# Reading an antibody interface with a plasmid stabilization protein

The starting design is an antibody Fv that sits across a mostly helical face of a plasmid stabilization protein from Hyphomicrobiales. Its heavy chain (HC) supplies much of the polar pairing, while its light chain (LC) contributes mainly hydrophobic packing.

Target: MTKAIVYSSRAREDVLDIWYWIAKNSGLSTADKIIEQIENRISRLADHPEMGPARPDIAETARMLVVERWLVLYATDGDAVRVVRVVDGVVDLRRVGWDV

Starting Fv: VH: EVQLVESGGGLVQPGGSLRLSCAASGFTISSYPMNWVRQAPGKGLEWVGEIRKYNDIPTTHYAESVKGRFTISRDDSKNSLYLQMNSLKTEDTAVYYCARVPRVAGDSDDPDAYIAPWGQGTTVTVSS VL: DIVMTQTPLSLSVTPGQPASISCKSSQSLGLLGIMNILNWVLQKPGQSPQRLIYEASIRDSGVPDRFSGSGSGTDFTLKISRVEAEDVGVYYCMQVLLDLTFGQGTKLEIK

Numbering is sequential along each chain, and residues without HC or LC belong to the target. The HC loops reach Ser9, Glu13, Asp17 and Trp21, the LC loops cover Tyr7, Leu16 and Trp19, and both chains meet at Tyr20 and Lys24.

Every structure and outcome here is a computed prediction, with no lab measurement behind it. Each variant is built on and compared with the reference, meaning the best design so far.

## Around Trp19, Tyr20 and Lys24

Variant 1 changes LC leucine 31 to aspartate and LC leucine 98 to tryptophan. Relative to the reference, the pair is predicted to strongly disfavor complex formation. LC Leu31 packs against Leu16 and Trp19, whereas aspartate gives that up and puts a negative charge near Asp32. LC Trp98 keeps Trp19 and Tyr20, trading Lys24 for Ala23 and Leu28. The aspartate is the likelier problem, though neither change is isolated.

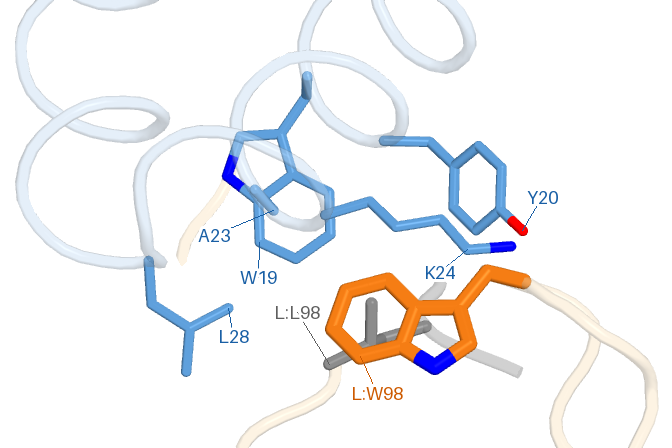
LC leucine 98 to tryptophan, with the old side chain gray, the new one orange, and target Trp19, Tyr20, Ala23, Lys24 and Leu28 blue. Here and below, any dashes link polar atoms that lie close in one sampled model; only those that persist from model to model count as bonds in the text.

Variant 2 models HC asparagine 55 to aspartate with LC leucine 31 to glycine, and it appears to impair predicted binding severely. HC Asn55 hydrogen-bonds to Asp88 and touches Val91; aspartate instead sets one acid beside another. Glycine removes the packing on Leu16 and Trp19, and LC Met35 also loses Arg12 and Leu16. Repulsion and lost packing could both contribute.

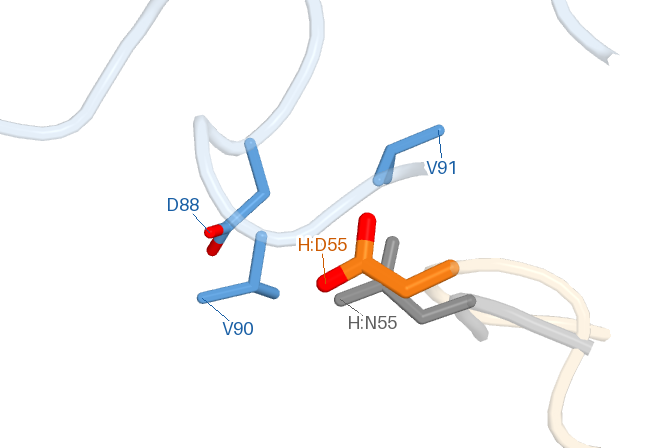
HC asparagine 55 to aspartate, with target Asp88, Val90 and Val91.

Variant 3 changes only LC leucine 98 to tyrosine. With it present, the binder's hold is expected to tighten. Tyrosine keeps leucine's contacts with Trp19, Tyr20 and Lys24 and adds Ala23 and Leu28, so the ring probably helps by covering more of the helical surface. This becomes the reference.

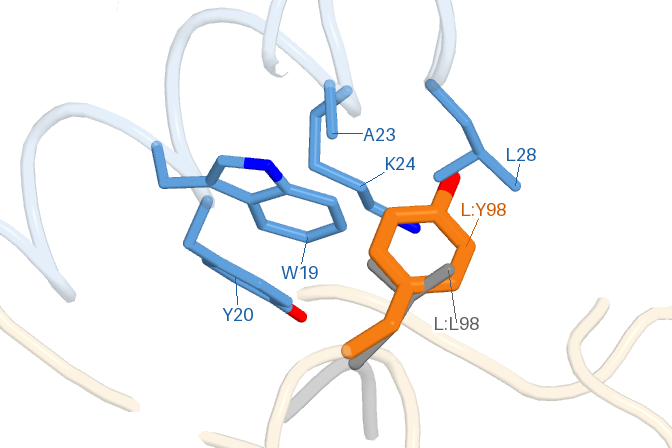
LC leucine 98 to tyrosine, with target Trp19, Tyr20, Ala23, Lys24 and Leu28.

Variant 4 combines HC arginine 103 to leucine, HC isoleucine 115 to methionine, LC isoleucine 37 to glutamine and LC aspartate 99 to threonine. Honestly, the prediction looks like a wash. HC Leu103 loses the salt bridge to Asp17, and LC Thr99 loses the bonds to Tyr20 and Lys24. LC Gln37 still meets Leu16, and HC 115 stays off the target. The contacts don't explain why those losses cost so little.

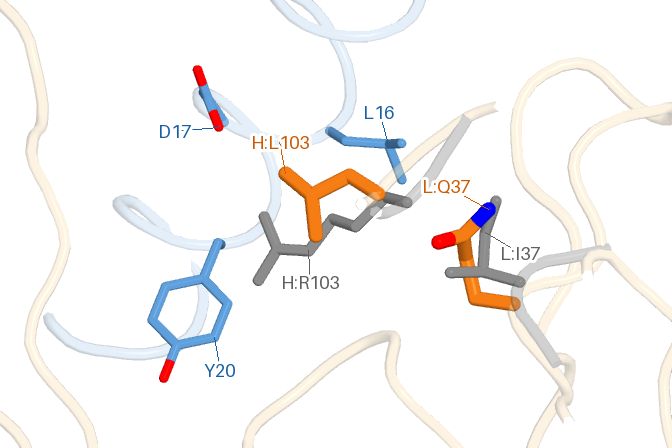
HC arginine 103 to leucine and LC isoleucine 37 to glutamine, with target Leu16, Asp17 and Tyr20.

Variant 5 changes HC glycine 106 to serine and LC aspartate 99 to glutamate. Against the reference, the modeled pair seems to favor complex formation. The longer acid keeps the Lys24 salt bridge but drops the Tyr20 hydrogen bond, while HC Ser106 loses glycine's faint touch on Ser9. Elsewhere, hydrogen bonds appear from HC Tyr54 to Asp88 and from LC Gln27 to Asp32, so the benefit may be indirect. Both changes carry forward.

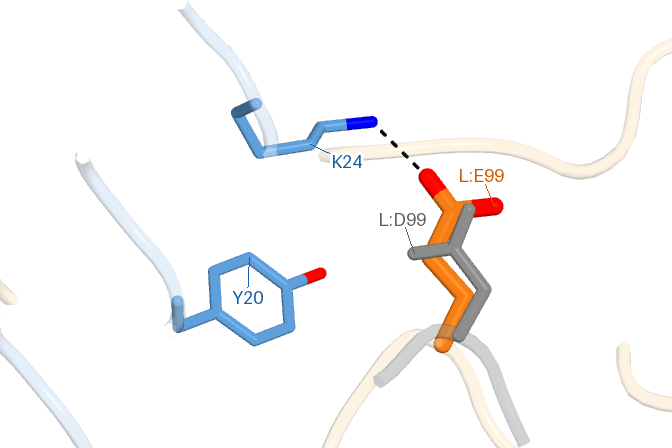
LC aspartate 99 to glutamate, with target Tyr20 and Lys24.

## From Ser9 to Asp17

Variant 6 models LC leucine 31 to methionine with LC glutamate 55 to arginine, which appears to impair computed binding. In this reference LC Leu31 lies against Trp19 and Ile35; methionine keeps Trp19 and swaps Ile35 for Leu16. Neither residue at LC 55 makes a stable contact, but the glutamate pairs with Arg12 in the starting design, so a positive charge there may be unwelcome.

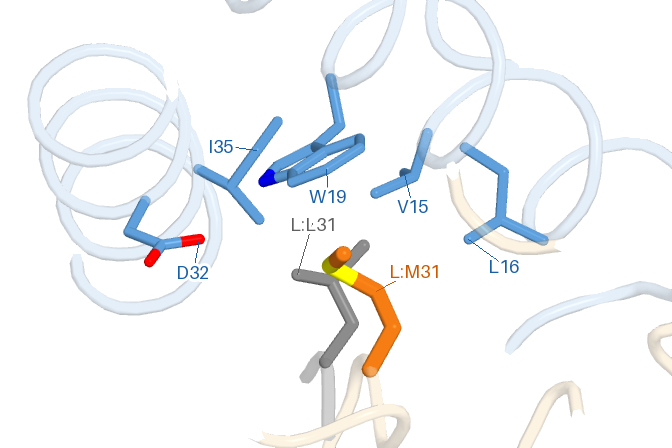
LC leucine 31 to methionine, with target Leu16, Trp19 and Ile35.

Variant 7 changes HC alanine 105 to tryptophan and HC aspartate 107 to histidine. With both present, the predicted hold stays about the same. Tryptophan loses alanine's backbone hydrogen bond to Arg12 and only grazes Ser9. Histidine gives up aspartate's hydrogen bonds to Ser9 and its salt bridge to Arg82. This polar patch may matter less than its contacts suggest.

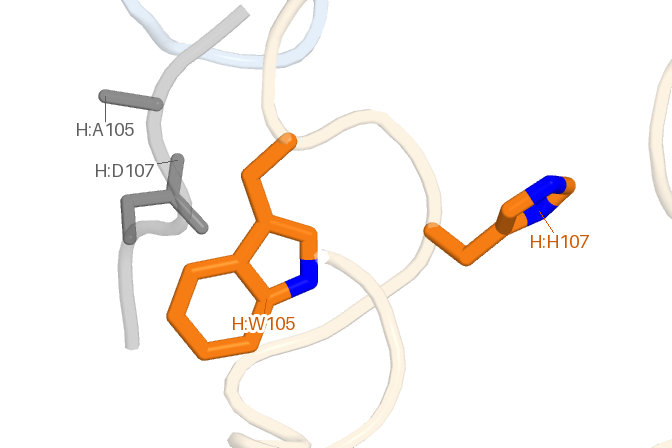
HC aspartate 107 to histidine and HC alanine 105 to tryptophan, with the old binder laid onto the new pose.

Variant 8 is HC isoleucine 115 to lysine, and as modeled it looks like a draw. Neither side chain engages the target consistently, although HC Tyr54 picks up Ile18. Together with the methionine in variant 4, this suggests a tolerant position.

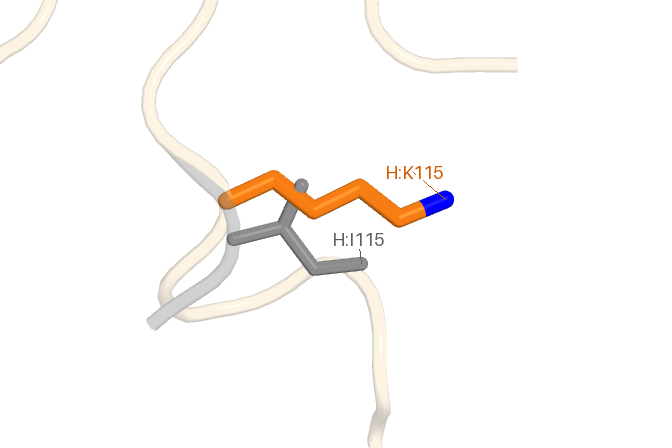
HC isoleucine 115 to lysine, with no target residue near enough to draw.

Variant 9 changes HC glutamate 50 to aspartate, HC arginine 103 to lysine, HC tyrosine 114 to tryptophan and LC glutamate 55 to phenylalanine. Relative to the reference, the set is predicted to heavily disfavor complex formation. HC Arg103 bridges Glu13 and Asp17 and rests on Leu16, but lysine, lacking the broad guanidinium group, keeps only Glu13. HC Arg52 also loses Asp17. HC Asp50 retains the Tyr20 hydrogen bond, and the other changed positions remain off the target. Since variant 4 tolerates losing the Asp17 bridges, that loss alone is an unconvincing explanation.

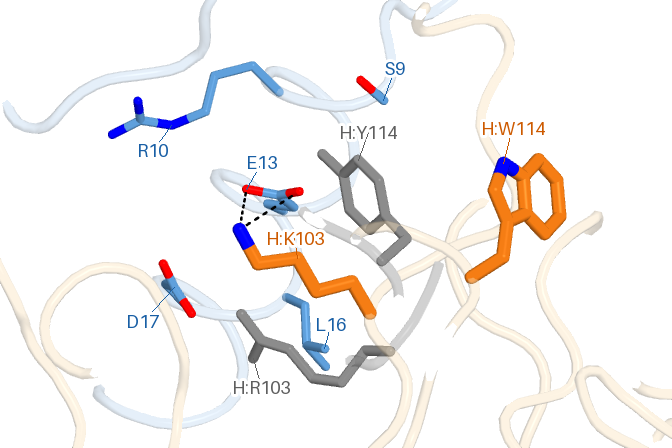
HC arginine 103 to lysine and HC tyrosine 114 to tryptophan, with target Glu13, Leu16 and Asp17.

## The Glu39 edge and the Tyr20 center

Variant 10 models HC arginine 52 to lysine, HC arginine 103 to leucine, LC leucine 32 to tyrosine and LC tyrosine 98 to histidine. Predicted binding appears greatly impaired. The old residues provide salt bridges to Glu13 and Asp17, packing on Tyr7, Val15 and Glu39, and the broad contact around Trp19. The variant has no reliably placed complex, so its new contacts cannot be read or any one change blamed.

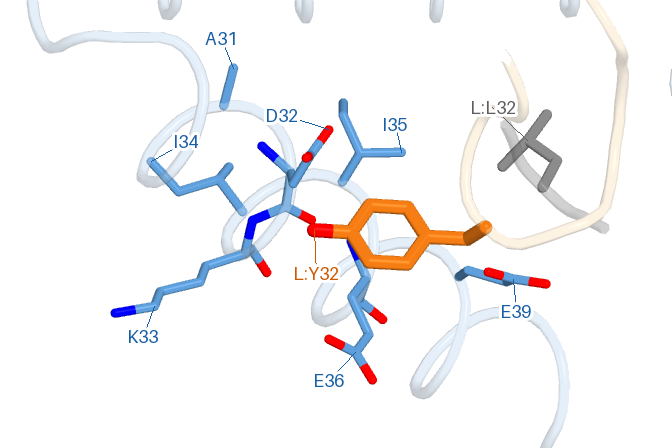
LC leucine 32 to tyrosine, with the variant laid onto the earlier pose near target Asp32, Ile35 and Glu39.

Variant 11 changes HC glutamate 50 to lysine and LC glycine 33 to arginine. With these in place, the hold is expected to loosen. HC Lys50 touches Tyr20 without glutamate's hydrogen bond, and HC Arg52 loses its packing on that ring. Where glycine only brushes Glu39, LC Arg33 forms a salt bridge and a backbone hydrogen bond. The disturbance around Tyr20 plausibly outweighs that gain.

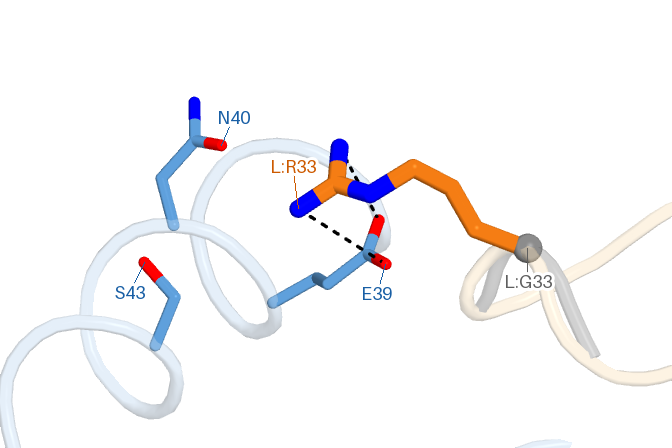
LC glycine 33 to arginine, with target Glu39, Asn40 and Ser43.

Variant 12 changes LC leucine 32 to methionine, LC glycine 33 to lysine, LC leucine 97 to valine and LC glutamate 99 to methionine. Frankly, the prediction looks like a step backward. LC Met32 keeps its neighbors and adds Ile35, LC Lys33 leans on Glu39, and LC Val97 retains Trp19. LC Met99 touches Lys24 but cannot pair with its charge, and LC Gln27 loses Asp32. Those polar losses may contribute, though variant 4 manages without the Lys24 bridge.

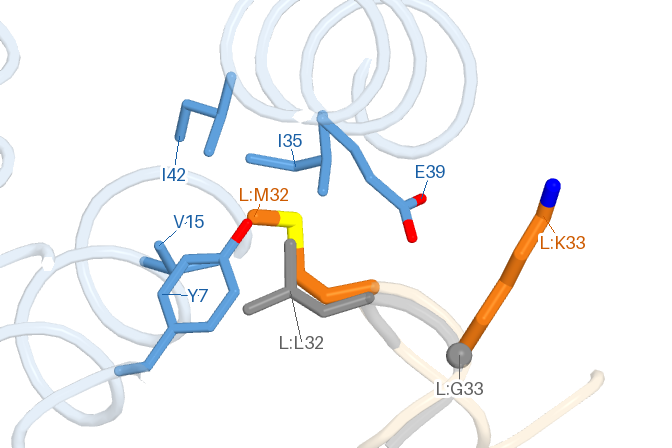
LC leucine 32 to methionine and LC glycine 33 to lysine, with target Tyr7, Val15, Ile35 and Glu39.

Variant 13 is LC glycine 33 to arginine alone. Compared with the reference, it seems to leave modeled complex formation unaffected. Arginine again makes a salt bridge to Glu39, perhaps only repaying the cost of ordering a long, well-hydrated side chain. This points to HC Lys50 as the likely liability in variant 11.

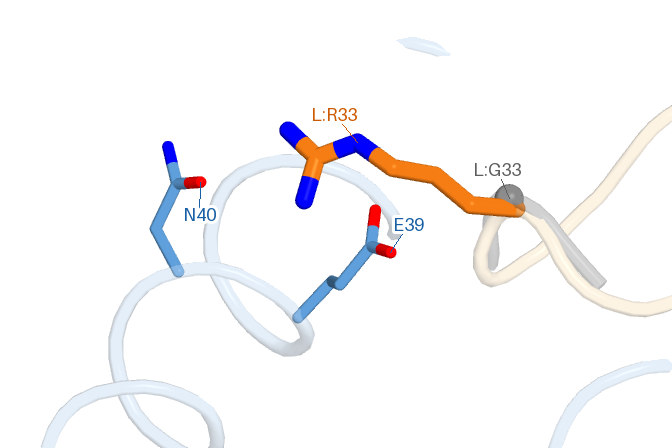
LC glycine 33 to arginine, with target Glu39 and Asn40.

Variant 14 models HC glutamate 50 to lysine, HC tyrosine 54 to tryptophan, LC leucine 97 to tyrosine and LC tyrosine 98 to glycine. Together they appear to impair predicted binding sharply. HC Lys50 again lacks the Tyr20 hydrogen bond, and LC Gly98 barely reaches the patch tyrosine covers. HC Trp54 trades the Asp88 bond for Ile18 and Trp70, while LC Tyr97 adds Leu16. Extra aromatic packing there apparently cannot make up for the central losses.

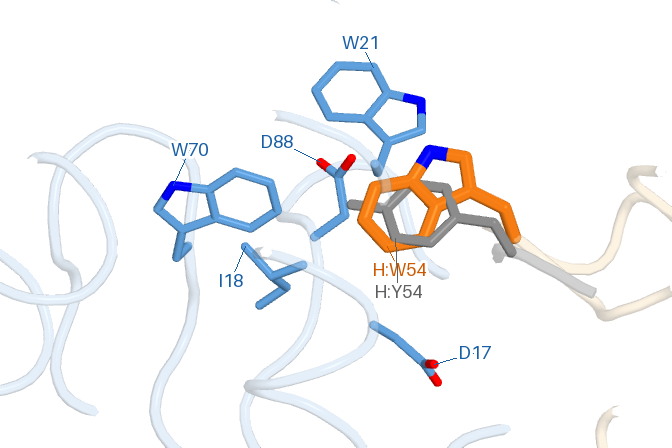
HC tyrosine 54 to tryptophan, with target Asp17, Ile18, Trp21, Trp70 and Asp88.

## The Arg12 and Lys24 flanks

Variant 15 changes HC alanine 105 to aspartate and LC isoleucine 34 to leucine. Given both, the computed hold stays roughly level. HC 105 keeps its hydrogen bond to Arg12, which runs through the backbone, and LC 34 stays against Tyr7. Preserved contacts fit the unchanged outcome.

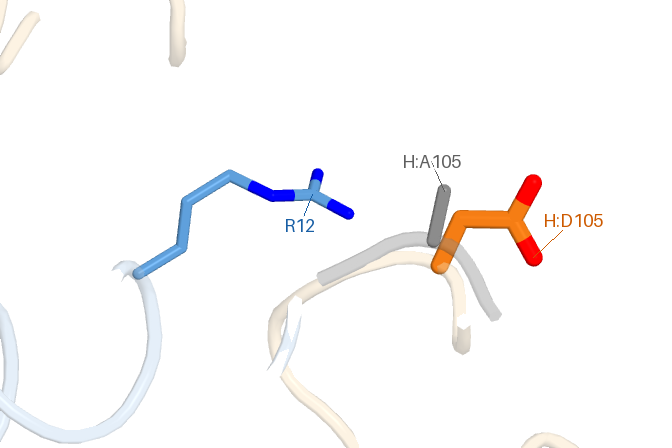
HC alanine 105 to aspartate, with target Arg12.

Variant 16 changes HC proline 33 to isoleucine, HC tyrosine 114 to asparagine, LC glycine 30 to leucine and LC glutamate 99 to aspartate. In the prediction, this looks like an improvement. LC Asp99 keeps the Lys24 bridge and gains a hydrogen bond and packing with Tyr20, though HC Tyr54 loses Asp88 and HC Arg103 loses its Glu13 bridge. The other positions have no stable target contact before or after, but might influence loop shape. The opposite swap at LC 99 also accompanies a gain in variant 5, so aspartate cannot simply take the credit. All four changes are kept.

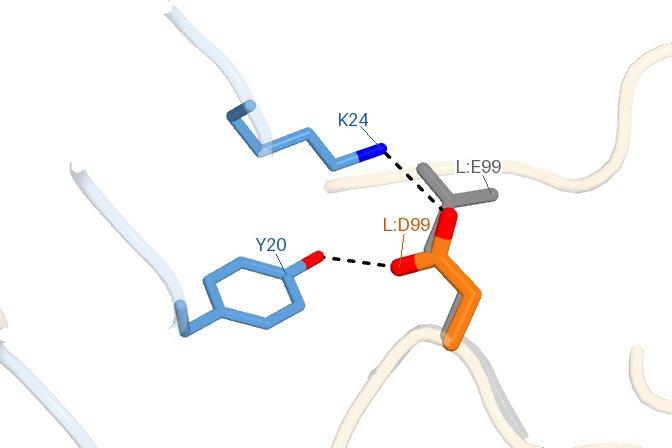
LC glutamate 99 to aspartate, with target Tyr20 and Lys24.

## The whole interface

Variant 16 is the best overall, predicted to be far better than the start and with a confidently modeled interface. It carries HC Ile33, HC Ser106, HC Asn114, LC Leu30 and LC Tyr98, with LC 99 back at aspartate.

Final Fv: VH: EVQLVESGGGLVQPGGSLRLSCAASGFTISSYIMNWVRQAPGKGLEWVGEIRKYNDIPTTHYAESVKGRFTISRDDSKNSLYLQMNSLKTEDTAVYYCARVPRVASDSDDPDANIAPWGQGTTVTVSS VL: DIVMTQTPLSLSVTPGQPASISCKSSQSLLLLGIMNILNWVLQKPGQSPQRLIYEASIRDSGVPDRFSGSGSGTDFTLKISRVEAEDVGVYYCMQVLYDLTFGQGTKLEIK

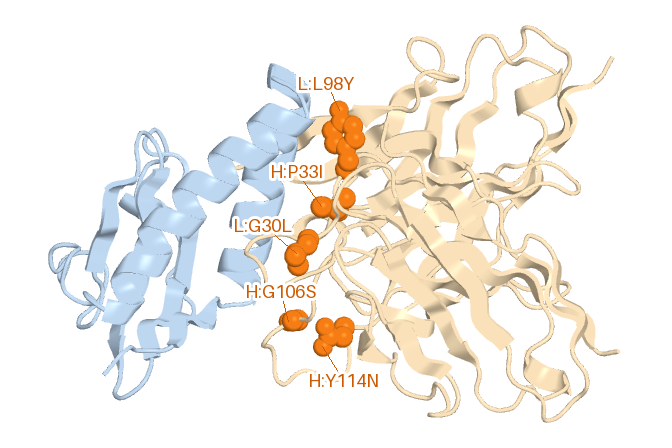
The final complex, with the target pale blue, the binder pale orange and side chains that differ from the start as orange spheres.

The predictions favor hydrophobic coverage of Leu16 and Trp19, with polar partners around Tyr20 and Lys24. The clearest preference is tyrosine at LC 98, the only change that helps when tested alone. Leucine at LC 31 and glutamate at HC 50 also look worth keeping, since every variant replacing either fares worse, although always alongside other changes. Either acid suits LC 99. The final design pairs HC Arg52 and HC Arg103 with Asp17, but those bridges are not shown to be essential.

There appears to be more freedom at HC 105, HC 107, HC 115 and LC 33. The predictions argue against placing acids beside Asp32 or Asp88, putting lysine at HC 50, or cutting LC 31 or LC 98 down to glycine.